Nanobody substitutions against a bacterial carboxymuconolactone decarboxylase-like domain-containing protein

Target sequence: MPDITSTERRAIGATIRKEVLGTSHTQRNADPHLFDAVFLEFTEDFCWGNIWSRPGLTRSTRSMLNLAMLASLGRWHEFEVHTRGAVNNGVTEEEIAEVLLQAGVYAGIPVAAEALRRAKAVVLELKAKANA

Starting nanobody, numbered sequentially along the chain: QVQLQESGGGLVQAGGSLRLSCAASGNTSNIYMSGWYRQAPGKEREFVASIMDSGTAFYADSVKGRFTISRDNAKNTVYLQMNSLKPEDTAVYYCAVRSTGPFTKFLIKYYWGQGTQVTVSS

The two are predicted to dock like this:
């Protein structure tokens, strides 16, 4: 039975989303388009405030679950967003590789090939920015 | 299994300050989030502020910049510092905590205090 309001879930969700995905990804526009505003409102409430806030799994574990699911569904934009988030959230390159190998065995080797290629590109981009 | 004792309410002039306290006792080791909520007569209970065991705090827009939630882990106590009080802040303020069980993190329970009255006169 839900026992918190949408107002609280959105406050929690906005913060957790920023902590997991990073400040630059979550920078808010002063005048957002309706489609962005609706999606943000929905996900801050039901995704970030309701599920990511639960204590039963760590945030790094939730990030790894997302990588496996997004790769398996071919959702490559979100896969790359969550690869950046996973690194920001403390998931290691070795852990990312383990997750994608696991996904390859159960969802198909081409899934692993594409996901590893994209994860590599993201990781190298983040390392280049850290060294600049 | 968790008991909450609120204190610090009362009557205060507009612009004034109050500090609410919520002391938790019982099986407190599985509390992962604590918060303050308020209910004015004829209105629904609304979120004011909450704080995770990590120290991360969340605020309703109506109180940002005026209220500060904090906790003292040694005393199992959560505080709400209320500054620049307005007549609109008049309400019964409730403390609540979210706790898991001793053998599972899947089931989440809420425990509520009995409330403390805050009245802000103009």
């Amino acid at each position: 039975m839900p026992d918190i309001t949408s107002t609280e879930r959105r406050a929690i969700g906005a913060t957790i989303r920023k902590e997991v995905l990073g400040t630059s990804h979550t920078q808010r526009n002063a005048d957002p388009h309706l489609f962005d505003a609706v999606f943000l409102e929905f996900t801050e409430d039901f995704c970030w405030g309701n599920i990511w806030s639960r204590p039963g799994l760590t945030r790094s574990t939730r990030s790894m679950l997302n990588l496996a699911m997004l790769a398996s569904l071919g959702r490559w934009h979100e896969f790359e967003v969550h690869t950046r988030g996973a690194v920001n959230n403390g998931v290691t390159e070795e852990e990312i590789a383990e997750v994608l190998l696991q996904a390859g065995v159960y969802a198909g080797i081409p899934v692993a090939a594409e996901a590893l290629r994209r994860a590599k590109a993201v990781v190298l981009e983040l390392k280049a920015k850290a060294n600049a | 299994q968790v008991q909450l004792q609120e204190s610090g309410g009362g009557l205060v002039q507009a612009g004034g300050s109050l500090r609410l306290s919520c002391a938790a006792s019982g099986n407190t080791s599985n509390i992962y989030m604590s918060g303050w909520y308020r209910q004015a007569p004829g209105k629904e209970r609304e979120f004011v502020a909450s704080i995770m065991d990590s120290g991360t705090a969340f605020y309703a827009d109506s109180v940002k910049g005026r209220f500060t939630i904090s906790r003292d882990n040694a005393k199992n106590t959560v505080y709400l510092q209320m500054n620049s009080l307005k007549p609109e802040d008049t309400a019964v303020y409730y403390c609540a905590v979210r706790s898991t069980g001793p053998f599972t993190k899947f089931l989440i329970k809420y425990y509520w205090g009995q409330g403390t009255q805050v009245t802000v006169s103009s």

All structures and binding outcomes below were predicted by computation, and none was measured.

Step 1. With F58->A in the binder's CDR2, the complex was predicted to be more tightly bound. Phenylalanine had rested against target A11, I12 and T15, and alanine kept only A11 and I12. However, binder M52 now reached target I12, while binder T56 met target T15 and hydrogen-bonded to E19. Removing the ring probably let the loop settle against this helix. The substitution was carried forward.

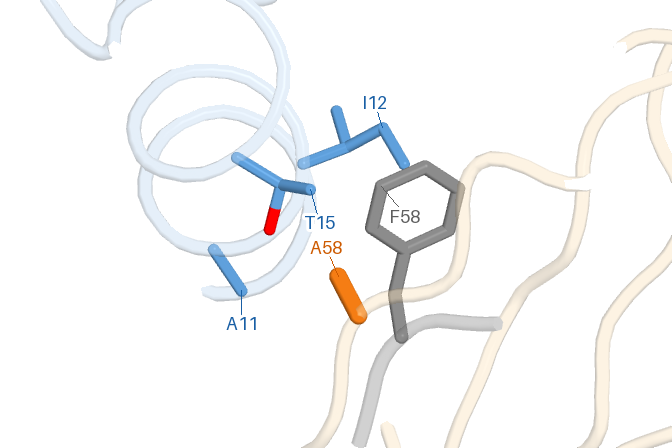
F58->A beside target A11, I12 and T15, with the old side chain gray, the new one orange and target residues blue. Each close-up shows one of several predicted models, with close polar atoms joined by dashes; some don't hold up in repeat predictions, and the text doesn't count them.

Step 2. After A57->T in CDR2, the predicted affinity was about the same as in the best design so far. Both residues hydrogen-bonded to target T15 through the backbone, an interaction that needs no particular side chain. Alanine was retained.

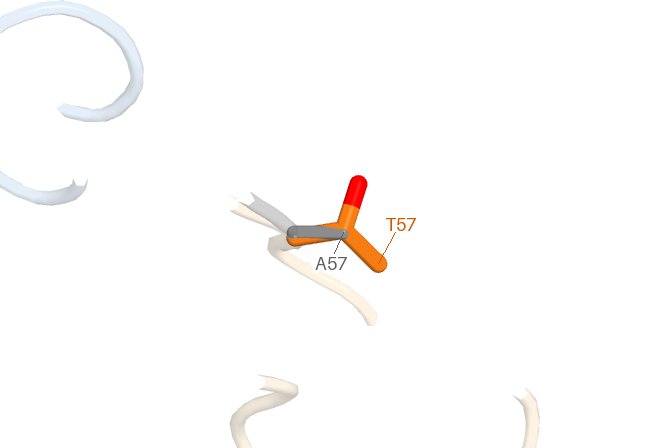
A57->T, with no target residue near enough to draw.

Step 3. Under T56->K in CDR2, predicted affinity went down sharply. Threonine had lain against target T15 and E19 and hydrogen-bonded to E19 and R59. Lysine touched only E19, and binder M52 shifted from target S53 to T15. A positive charge might suit glutamate, but the long side chain apparently could not replace a hydroxyl held between E19 and R59.

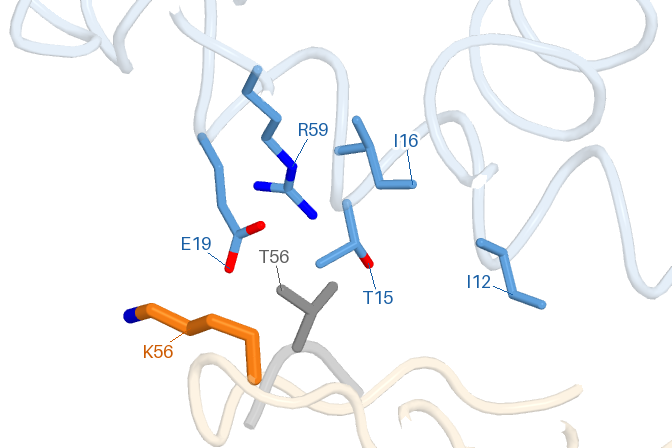
T56->K beside target I12, T15, I16, E19 and R59.

Step 4. For the variant combining T56->D and A58->G, the computed strength of binding shrank greatly. No reliable pose emerged. The pair removed both the threonine that bonded to target E19 and R59 and the methyl group that met target A11 and I12, so neither change could be blamed alone.

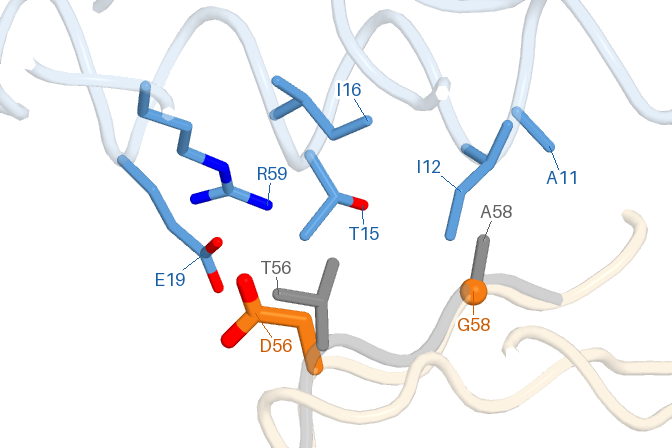
T56->D and A58->G laid onto the earlier pose, near target A11, I12, T15, E19 and R59.

Step 5. With S54->T and A57->I, both in CDR2, the modelled complex seemed more tightly bound. Binder position 54 only grazed target R59 before and after, and position 57 kept its backbone hydrogen bond to target T15. These contacts did not explain the gain or assign it to either substitution. Both were carried forward.

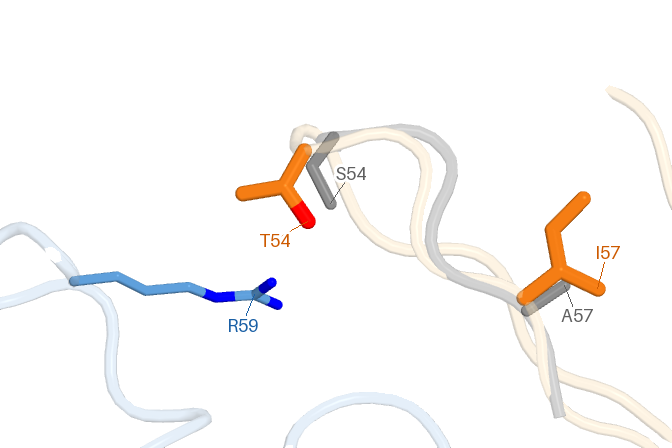
S54->T and A57->I, with target R59.

Step 6. After T56->V, the predicted affinity was much lower than in the new best design so far. Valine has nearly the shape of threonine, with a methyl in place of the hydroxyl. It lay against target T15 and I16 but could not hydrogen-bond to E19 or R59, which suggested that shape alone was insufficient here.

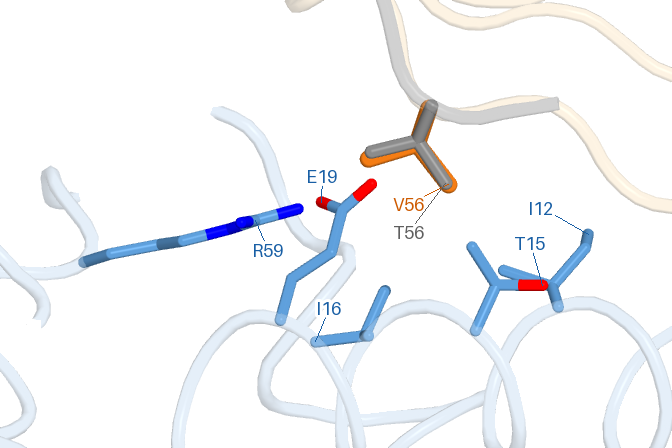
T56->V beside target I12, T15, I16, E19 and R59.

Step 7. Under Y32->Q in CDR1, computed affinity fell steeply. Glutamine kept tyrosine's contact with target P55 and added a hydrogen bond to the backbone of target S53. Binder R98 also bonded to that backbone, but lost its salt bridge to target E8 and its contact with I4, while binder W112 moved from target M1 to P2. The new bonds apparently did not make up for the aromatic ring and the salt bridge.

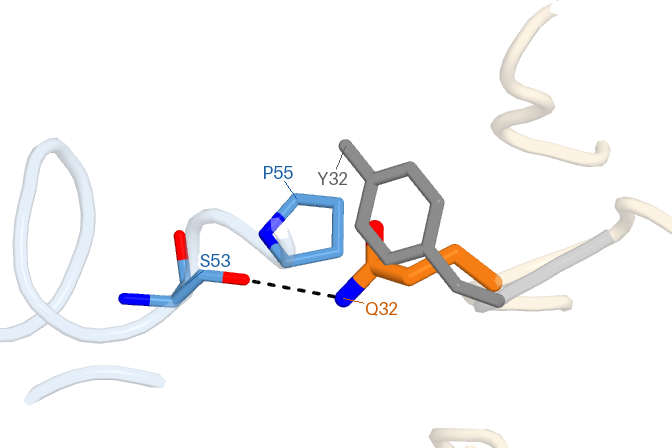
Y32->Q beside target S53 and P55.

Step 8. For the variant with M33->Y in CDR1 and T56->Y, predicted binding weakened greatly, and the complex could not be modelled with confidence. Binder M33 had rested on target I12, and binder T56 had bonded to target E19 and R59. Either large ring might have crowded the helix, but their effects could not be separated.

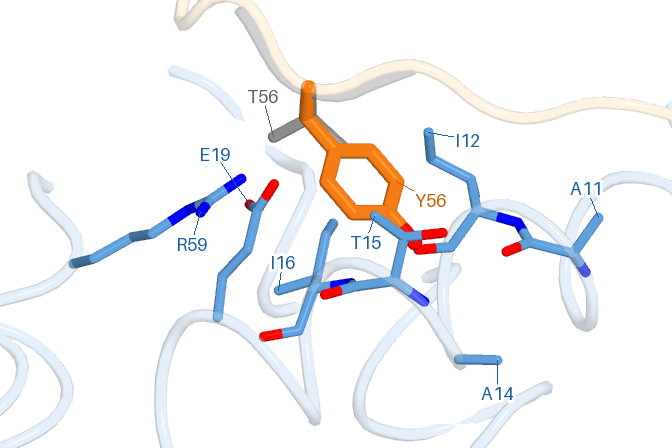
T56->Y laid onto the earlier pose, near target I12, T15, I16, E19 and R59.

Step 9. With A58->S and, in CDR3, Y110->D, the predicted complex seemed far more loosely bound. Serine kept alanine's contacts with target A11 and I12 and added a hydrogen bond to T15, but binder I57 lost its own backbone bond to T15. Binder Y110 had brushed target I4, whereas aspartate made no lasting contact, and binder I108 left target P55. Either substitution could have contributed to the decline.

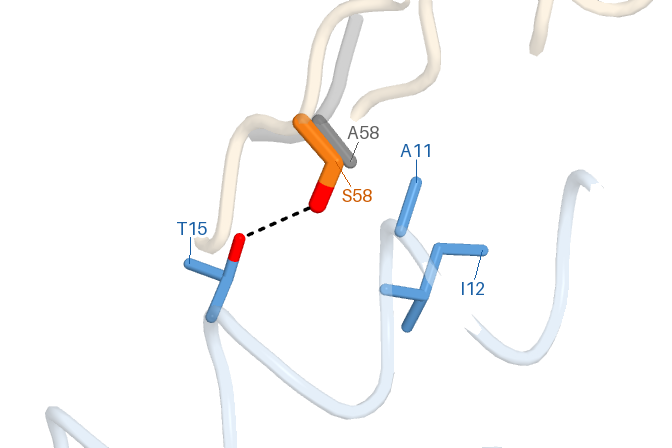
A58->S beside target A11, I12 and T15.

Step 10. After F106->W in CDR3, the expected affinity was lower. The backbone of binder F106 had hydrogen-bonded to target R54, which tryptophan only skimmed. The larger ring may have moved the main chain out of bonding position.

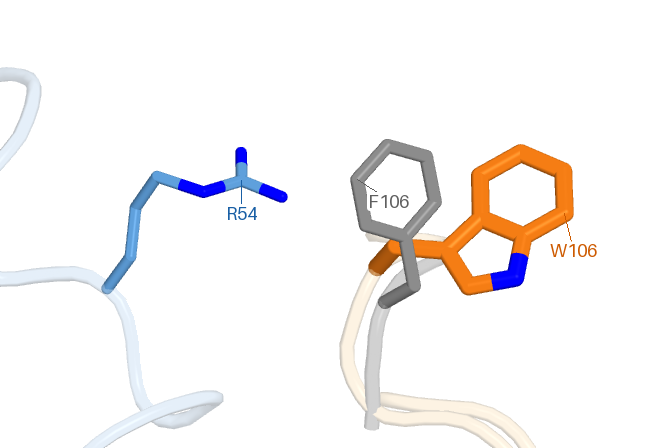
F106->W beside target R54.

Step 11. Under T56->N, predicted affinity dropped a long way, and no dependable pose was found. Asparagine can donate and accept hydrogen bonds, but its amide reaches farther than threonine's hydroxyl and it lacks the methyl branch. Target T15, E19 and R59 therefore seemed to require a particular geometry as well as polarity.

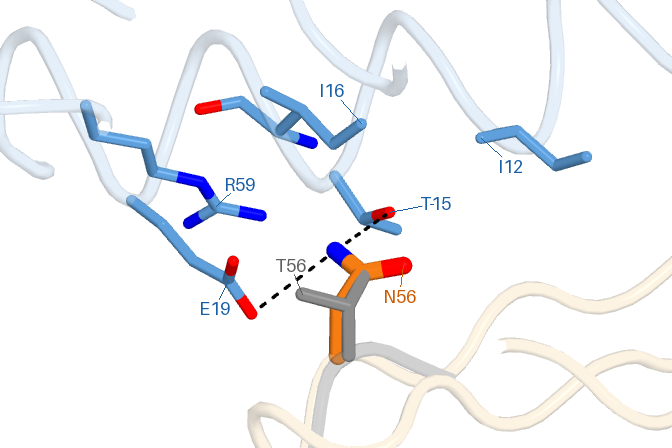
T56->N, with target I12, T15, I16, E19 and R59.

Step 12. For the Y32->L variant, the modelled strength of binding shrank markedly. Leucine still touched target P55, and binder K105 joined it there, but binder I108 lost that contact. Aromatic rings often stack well on proline, and the results with both leucine and glutamine suggested that tyrosine's flat face mattered.

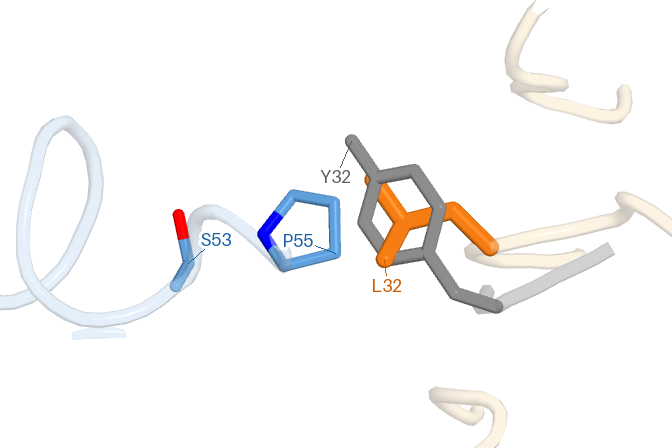
Y32->L beside target S53 and P55.

Step 13. With T56->P, the complex was predicted to be much more loosely bound. Proline touched only target I16, giving up threonine's contact with T15 and its bonds to E19 and R59. Binder F47, in the framework, gained a contact with target T7, which did not compensate. Proline lacks a hydroxyl and may also have strained the loop.

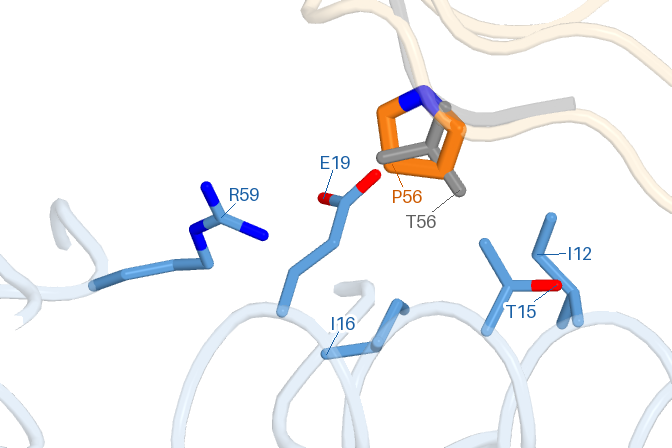
T56->P beside target I12, T15, I16, E19 and R59.

Step 14. After A58->V, the computed affinity was lower. Valine added target T15 to alanine's contacts with A11 and I12, but binder I57 lost its backbone hydrogen bond to T15. Like the original phenylalanine, valine was probably too bulky to let CDR2 sit close to the helix.

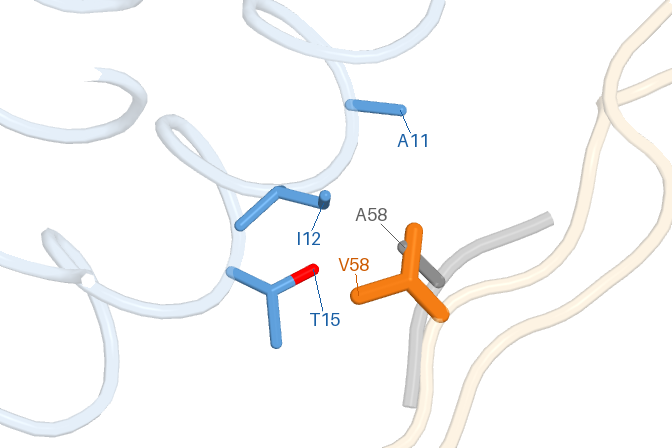
A58->V beside target A11, I12 and T15.

Step 15. Under A58->V together with F106->S, predicted affinity went down. Valine again reached target T15, binder I57 again lost its bond there, and binder F47 left target A11. Serine preserved the backbone bond to target R54, so that bond did not need a ring. Valine alone had produced a comparable decline, making it the likelier cause.

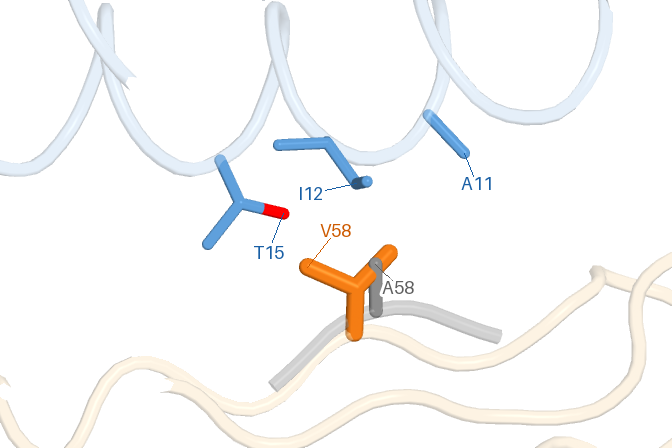
A58->V from the double variant, beside target A11, I12 and T15.

Step 16. For the K109->Y variant, altered in CDR3, the predicted strength of binding grew. Neither lysine nor tyrosine touched the target consistently, but binder Y37, in the framework, gained a contact with target I4. The benefit was presumably indirect, perhaps through a change in how CDR3 sat. The substitution was carried forward.

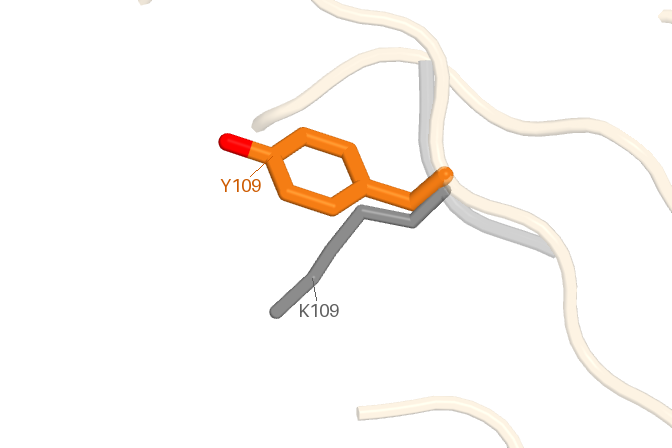
K109->Y, with no target residue close enough to show.

Step 17. With S99->A in CDR3, the modelled complex seemed about as tightly bound as the best design so far. Neither residue made a stable contact with the target, and the hydroxyl appeared dispensable. Serine was retained.

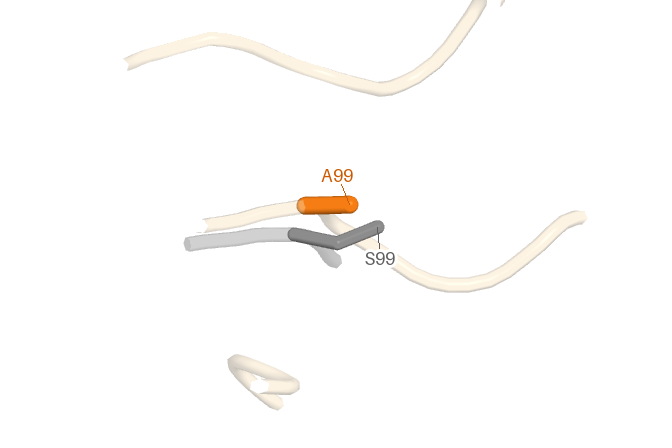
S99->A, with no target residue within drawing range.

The best design overall came from step 16 and carried S54->T, A57->I, F58->A and K109->Y. It had a confidently modelled interface and was predicted to bind far more strongly than the starting nanobody.

Final sequence: QVQLQESGGGLVQAGGSLRLSCAASGNTSNIYMSGWYRQAPGKEREFVASIMDTGTIAYADSVKGRFTISRDNAKNTVYLQMNSLKPEDTAVYYCAVRSTGPFTKFLIYYYWGQGTQVTVSS

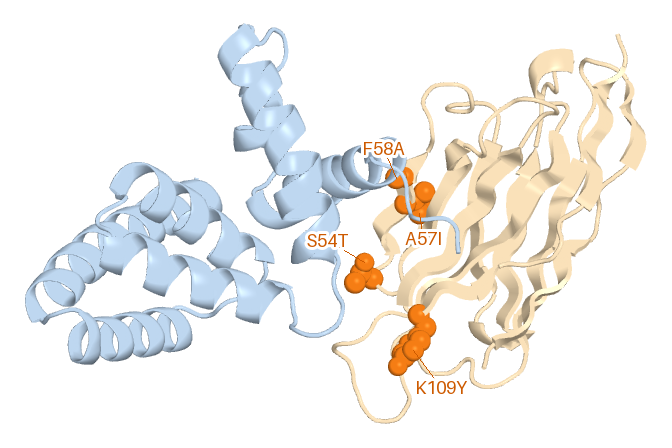
The final complex, with the target pale blue, the binder pale orange and side chains that differ from the start as orange spheres.

Against the target helix bearing A11, I12, T15 and E19, the predictions favored a close-fitting CDR2. Binder position 58 did best with alanine, and position 56 with threonine, whose hydroxyl bonded to target E19 and R59. In the final model, binder M33 and M52 covered target I12, and binder T54 also bonded to target R59. Target E8 was held by a salt bridge from binder R98 and a hydrogen bond from Y37, with F47 alongside, although these binder residues were never varied.

At the target loop bearing R54 and P55, the predictions favored tyrosine at binder position 32, joined on the proline by binder T100 and I108, and an intact backbone bond from binder position 106 to R54. They also favored tyrosine over lysine at binder position 109, despite its lack of steady contact. They argued against replacing binder T56 or Y32, adding bulk at position 58, and placing tryptophan at position 106.